User: The target is 5-formyltetrahydrofolate cyclo-ligase: MSKKKEPQEQPITDISVYVAALQMTYRPASTPAEATHFFSTEEVVQAIKEIDSSAKVSPIQVFEALRQAGFDFCNRPASHGLSFKWMFRER

The starting design is a 94-residue minibinder: SNFNLFKMTKKDLKKLYNDLKEEFPDFEFNFEYIGASKGKVYDEIDGDAELLAPLEYKGRYFENKLRYKIQSYDELYDDIEEAVNEVLEEVENQ

Predicted starting complex, target first:
Amino acid sequence: MSKKKEPQEQPITDISVYVAALQMTYRPASTPAEATHFFSTEEVVQAIKEIDSSAKVSPIQVFEALRQAGFDFCNRPASHGLSFKWMFRER
Amino acid sequence: SNFNLFKMTKKDLKKLYNDLKEEFPDFEFNFEYIGASKGKVYDEIDGDAELLAPLEYKGRYFENKLRYKIQSYDELYDDIEEAVNEVLEEVENQ
């Protein structure tokens, strides 16, 4: 018997265009050593809102869009697991 | 609406993470605290706060549960343990 993730709430903007905009500056990094920048999911949400302040963006939507675009994340060794970070490499 | 009867502090979340790692050492727990609507936090978790927590087992991410409402320690532990057990069952059936 499994417990599915509860449905996420409200209709939100298709954010694929904003992830593409971020990829003009950044590419996915595969390892922490490759990364030039580490961002939380919430920080990416804020970056999208800086591109379009009217966008309705949720953390779960950003998580899934980044995974779909090939980004990966890490839980840094000194972290207590309260903030995993997406691995970005500046072009 | 100002009672924190079931609210965890950030210290409680750190304890939860460590307890889960001890109990399930083959899992990696990837927590991200999703901030609350109010900025006055004195190591307490706001009532609107959520936890984003993809599970990782043997280098593979299992997104069976990505979003958890911040609840009591016991309730949150039980919810995450259920997700752990679902992953283990999925792996066993392969």
């Amino acid at each position: 018997m499994s417990k599915k993730k509860e449905p996420q709430e409200q209709p939100i903007t298709d954010i694929s265009v904003y992830v593409a905009a971020l990829q003009m500056t950044y590419r996915p990094a595969s390892t922490p050593a490759e990364a030039t920048h580490f961002f939380s999911t919430e920080e990416v949400v804020q970056a999208i809102k800086e591109i379009d302040s009217s966008a309705k963006v949720s953390p779960i939507q950003v998580f899934e869009a980044l995974r779909q675009a090939g980004f990966d994340f890490c839980n840094r060794p000194a972290s207590h697991g309260l903030s995993f970070k997406w691995m970005f490499r500046e072009r | 609406s100002n009672f924190n009867l079931f609210k965890m502090t950030k210290k409680d979340l750190k304890k939860l993470y460590n307890d889960l790692k001890e109990e399930f050492p083959d899992f990696e727990f990837n927590f991200e605290y999703i901030g609350a609507s109010k900025g006055k936090v004195y190591d307490e978790i706001d009532g609107d706060a959520e936890l984003l927590a993809p599970l990782e087992y043997k280098g593979r991410y299992f997104e069976n549960k990505l979003r958890y409402k911040i609840q009591s320690y016991d309730e949150l532990y039980d919810d995450i343990e259920e997700a752990v057990n679902e992953v283990l069952e999925e792996v066993e059936n392969q």

Where do they meet?

Expert: The binder's first strand runs along a target loop spanning Gly81 to Phe84, which its first helix also touches. Other binder residues cover target Thr41, Phe63 and Phe73. All structures and outcomes here are computed predictions, not measurements.

User: How does aspartate in place of binder Phe31 change affinity?

Expert: It is predicted to lower it sharply. In the first strand, Phe31 rests against target Leu82 and makes backbone hydrogen bonds with target Gly81, Ser83 and Phe84. The variant has no reliable placement, probably because a small charged group suits that nonpolar contact poorly.

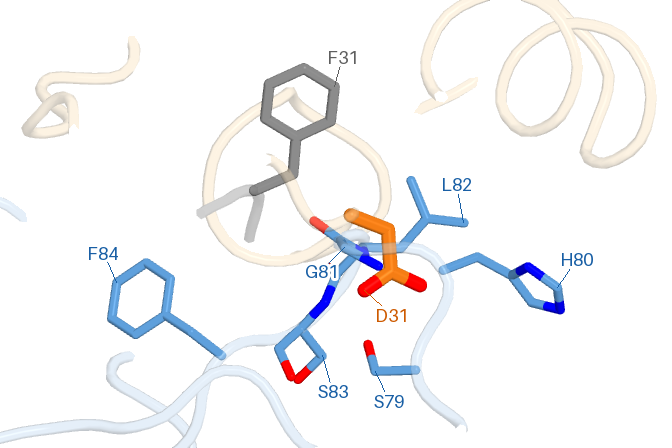
Aspartate (orange) in place of Phe31 (gray), overlaid on the earlier pose, with target Ser79 to Phe84 in blue. Dashes in these pictures mark polar contacts in a single prediction; the text follows the consensus of the predictions, so the two can differ.

User: Is the binder worse with leucine in place of Asn30?

Expert: Yes, it is predicted to bind worse. Asn30 lies against target Phe73 and Phe84, and with leucine the docking becomes uncertain. Hydrophobicity alone seems insufficient beside these rings.

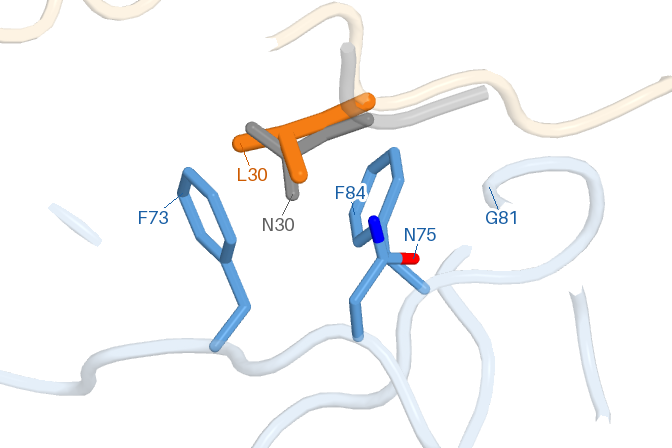
Leucine in place of Asn30, near target Phe73 and Phe84.

User: Would phenylalanine in place of Asn30 be a step backward?

Expert: No, a large predicted step forward. The ring meets target Phe73, Phe84 and now Asn75, suggesting that a broad aromatic face fits this patch. The binder shifts, gaining a hydrogen bond from its Glu28 to target Asn75 while its first helix loses some loop contacts. This variant becomes the reference, the design that further changes build on.

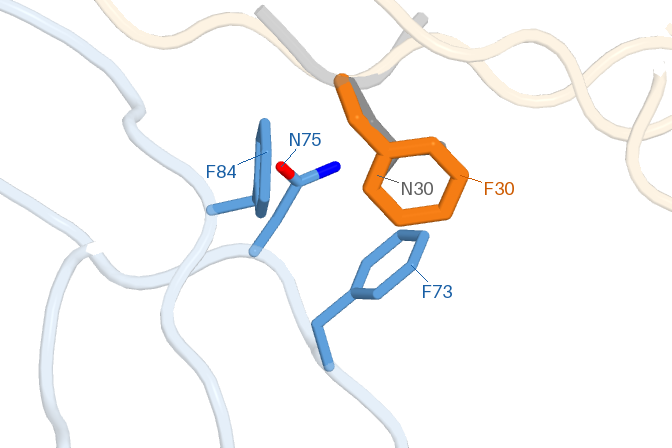
Phenylalanine in place of Asn30, with target Phe73, Asn75 and Phe84.

User: Does aspartate in place of the new Phe30 improve recognition?

Expert: No, predicted recognition worsens greatly, and no dependable binding mode emerges. A carboxylate is presumably costly to bury where the ring meets target Phe73 and Phe84.

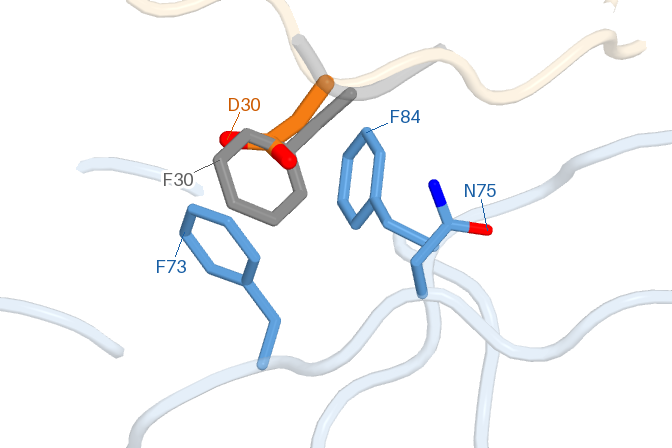
Aspartate in place of Phe30, beside target Phe73, Asn75 and Phe84.

User: Does alanine in place of binder Phe29 strengthen or weaken the complex?

Expert: It greatly weakens the modelled complex, leaving its arrangement uncertain. Phe29 only makes a backbone hydrogen bond to target Asn75, which does not explain the loss. Its ring may support the binder's own fold.

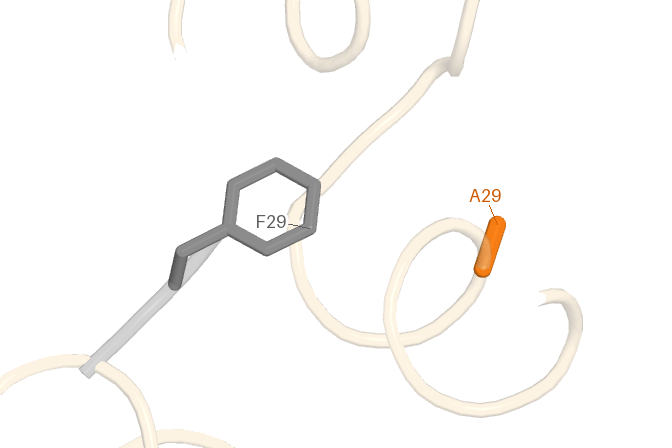
Alanine in place of Phe29, overlaid on the earlier pose, with no target residue close enough to draw.

User: Does histidine in place of binder Arg67 undermine what the reference does well?

Expert: Yes, severely, the predictions say. This fourth-strand arginine lies against target Ile60, whereas histidine only grazes target Ile60 and Lys4. The binder shifts and, despite gains elsewhere, its Leu66 loses Ile60. The longer side chain may help seat this edge.

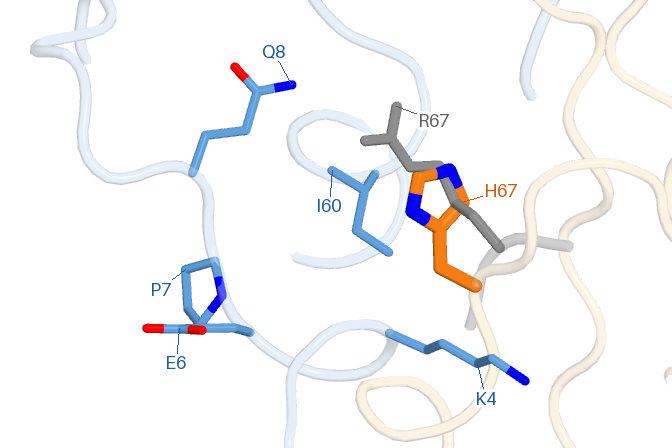
Histidine in place of binder Arg67, near target Lys4 and Ile60.

User: What does asparagine in place of binder Lys10 do to affinity?

Expert: Predicted affinity falls steeply. Lys10, in the first helix, leans on target His80, and the variant finds no convincing position. Asparagine may be too short to keep that contact.

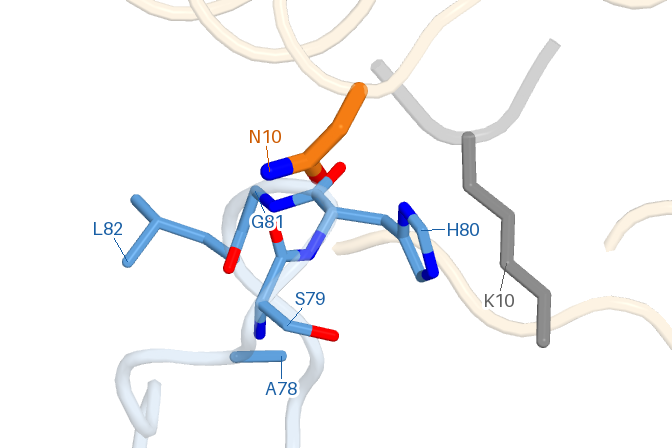
Asparagine in place of Lys10, overlaid on the earlier pose near target His80.

User: Is the binder worse than the reference with leucine in place of its Glu63?

Expert: No, predicted binding is about the same. This loop change removes a like charge near target Glu64 and adds packing against target Phe63 as the binder shifts. These apparent gains leave the tie unexplained, and the reference keeps glutamate.

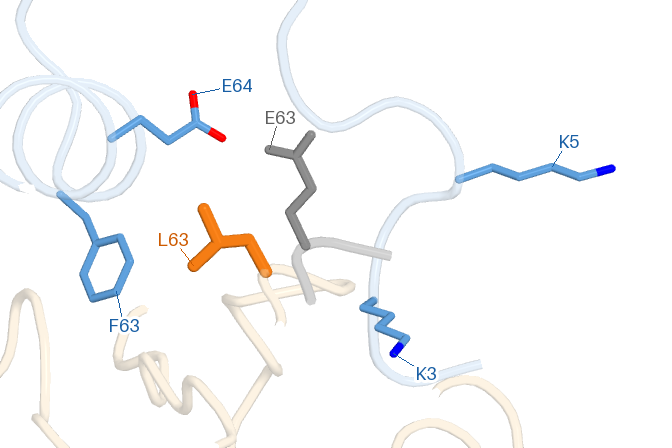
Leucine in place of Glu63, beside target Phe63 and Glu64.

User: Would serine in place of binder Glu32 be a step backward?

Expert: Yes, predicted binding worsens greatly. From the first strand, Glu32 touches target Ser40, Thr41 and Phe84, and hydrogen-bonds to Thr41 and the backbone of Thr41 and Glu42. Serine keeps only the Phe84 contact in a shifted complex, apparently unable to reach those bonding partners.

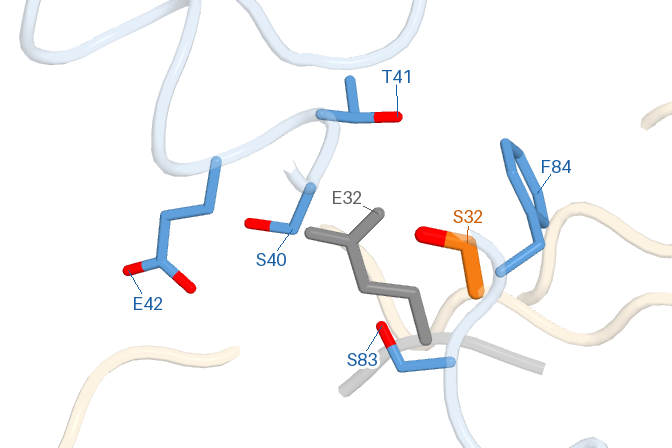
Serine in place of Glu32, with target Ser40, Thr41, Glu42 and Phe84.

User: Does leucine in place of Glu32 give better recognition?

Expert: No, computed recognition is far worse, with no settled placement. Leucine removes a like charge near target Glu42, but its side chain cannot make hydrogen bonds, which seem to matter more.

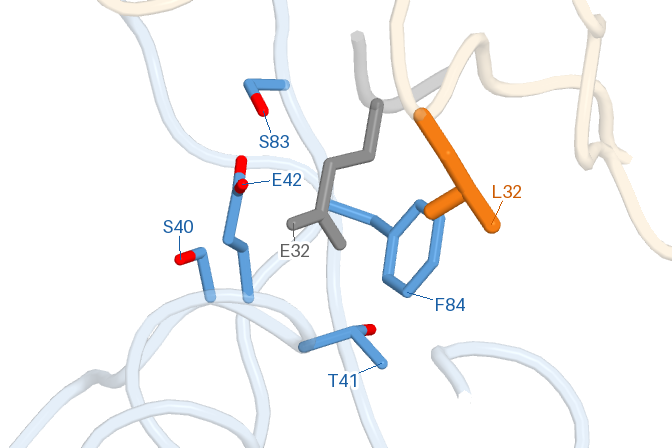
Leucine in place of Glu32, overlaid on the earlier pose near target Thr41 and Glu42.

User: Does threonine in place of Glu32 strengthen or weaken the complex?

Expert: The predicted complex is much weaker, and its geometry is unclear. Like serine, threonine offers a hydroxyl but probably lacks the reach and charge to engage the target backbone at Thr41 and Glu42.

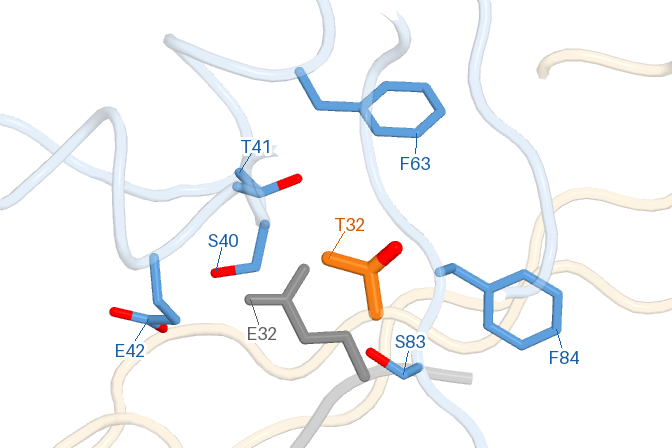
Threonine in place of Glu32, near target Ser40, Thr41 and Glu42.

User: Does histidine in place of binder Pro54 undermine the reference?

Expert: Yes, predicted binding suffers badly. This loop proline nestles among target Phe63, Phe73 and Phe84. Histidine loses Phe84, and the binder moves, breaking the backbone bond between its Phe31 and that residue. The cluster seems to prefer a compact, nonpolar ring.

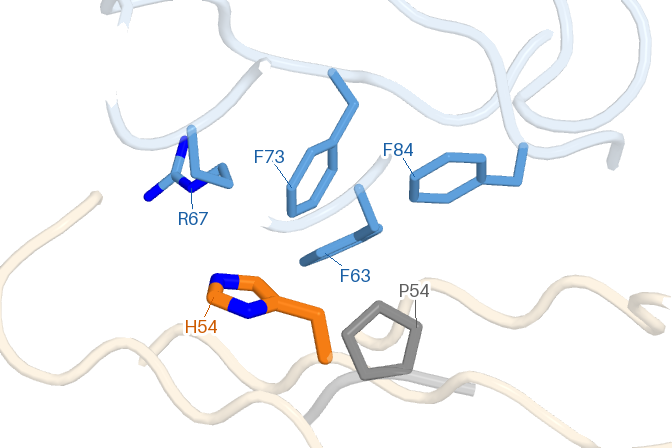
Histidine in place of Pro54, among target Phe63, Phe73 and Phe84.

User: How does phenylalanine in place of binder Tyr61 change affinity?

Expert: It is predicted to raise it. This loop position gives up a hydrogen bond to target Asp72 but stays against target Arg67 and Phe73. Binder Lys14, Tyr17 and Phe31 also gain packing on target His80, Gly81 and Leu82, respectively, which may outweigh the lost bond. This variant becomes the reference.

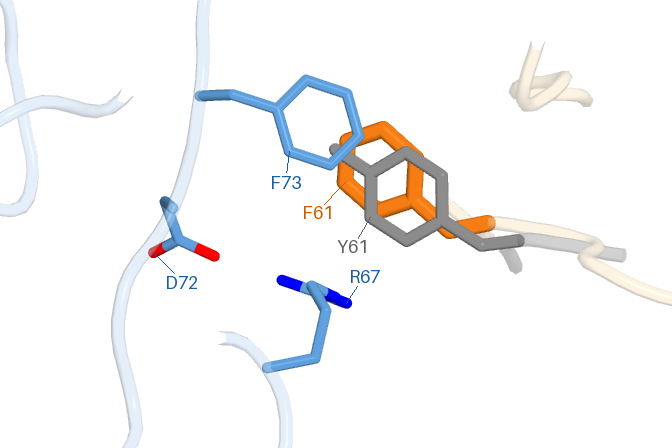
Phenylalanine in place of Tyr61, with target Arg67, Asp72 and Phe73.

User: Is the binder worse with lysine in place of its Glu56?

Expert: No, it is expected to bind better. Glu56, in the third strand, has no stable target contact, while lysine forms a salt bridge with target Asp72 and lies against target Phe73. The matched charges plausibly outweigh losing the contacts of binder Glu28 with target Asn75 and binder Leu66 with target Ile60. Lys56 joins Phe30 and Phe61 in the reference.

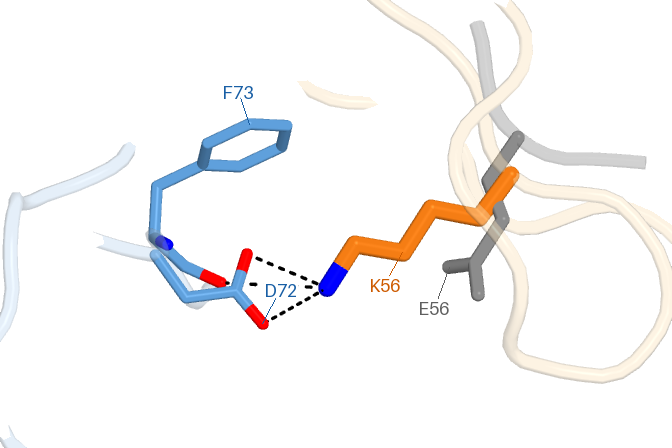
Lysine in place of Glu56, beside target Asp72 and Phe73.

User: Would arginine in place of binder Phe31 be a step backward?

Expert: Yes, a large one in the predictions, with no trustworthy docking. Phe31 covers target Leu82 while its backbone pairs with target Ser83 and Phe84. Both charges fare badly here, suggesting a need for nonpolar bulk.

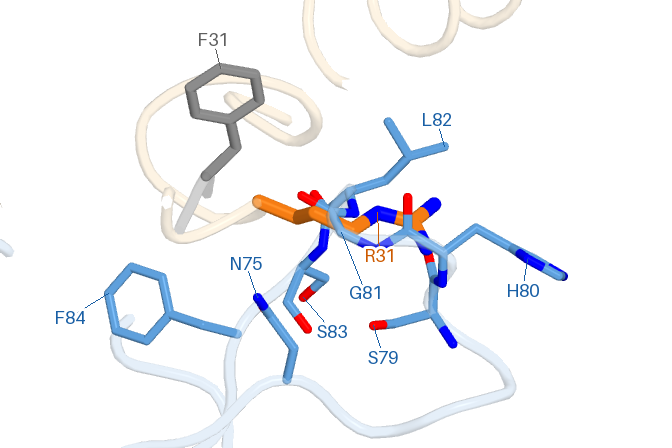
Arginine in place of Phe31, overlaid on the earlier pose near target Leu82, Ser83 and Phe84.

User: Does serine in place of binder Lys14 improve recognition?

Expert: No, predicted recognition is essentially unaffected. This helix position keeps target Leu82 and loses target His80, a contact it can apparently spare. The reference retains lysine.

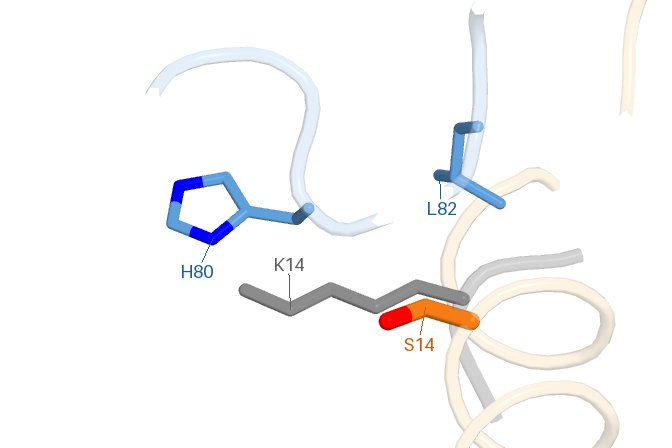
Serine in place of Lys14, with target His80 and Leu82.

User: Does alanine in place of binder Glu32 strengthen or weaken the complex?

Expert: It weakens the modelled complex drastically, leaving no clear binding mode. A methyl group cannot replace glutamate's hydrogen bonds to target Thr41 and Glu42, the likely problem with every replacement tried here.

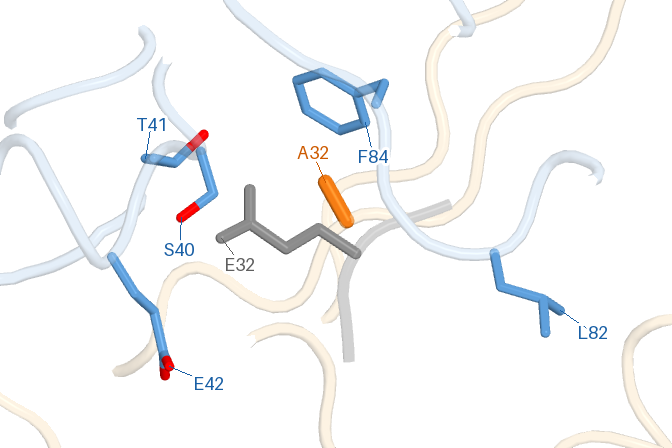
Alanine in place of Glu32, overlaid on the earlier pose near target Ser40, Thr41 and Glu42.

User: Which design comes out best?

Expert: The one carrying Phe30, Lys56 and Phe61, predicted to bind far better than the start: SNFNLFKMTKKDLKKLYNDLKEEFPDFEFFFEYIGASKGKVYDEIDGDAELLAPLKYKGRFFENKLRYKIQSYDELYDDIEEAVNEVLEEVENQ

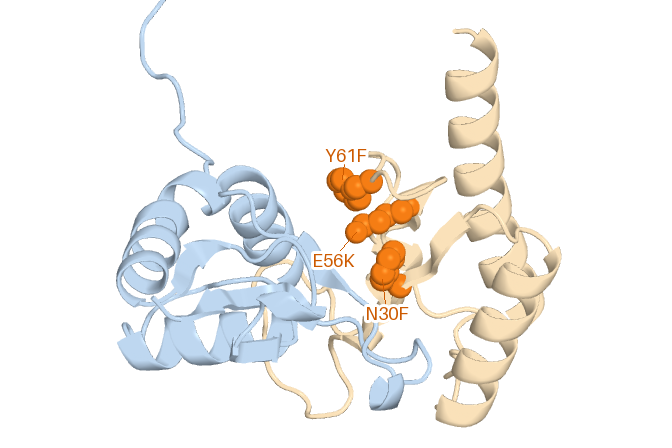
The final complex, with the target pale blue, the binder pale orange, and binder Phe30, Lys56 and Phe61 as orange spheres.

User: What does this target want from a binder?

Expert: The predictions favor a first strand with an aromatic ring at 30 against target Phe73 and Phe84, phenylalanine at 31 over target Leu82, and glutamate at 32 bonding to target Thr41 and Glu42. Around it, they favor compact proline at 54, lysine at 56 opposite target Asp72, and phenylalanine over tyrosine at 61.

They also favor keeping binder Lys10, Phe29 and Arg67, for less certain reasons, while binder positions 14 and 63 tolerate the changes tried. They argue against aspartate or leucine at 30, either charge at 31, short or nonpolar side chains at 32, and histidine at 54.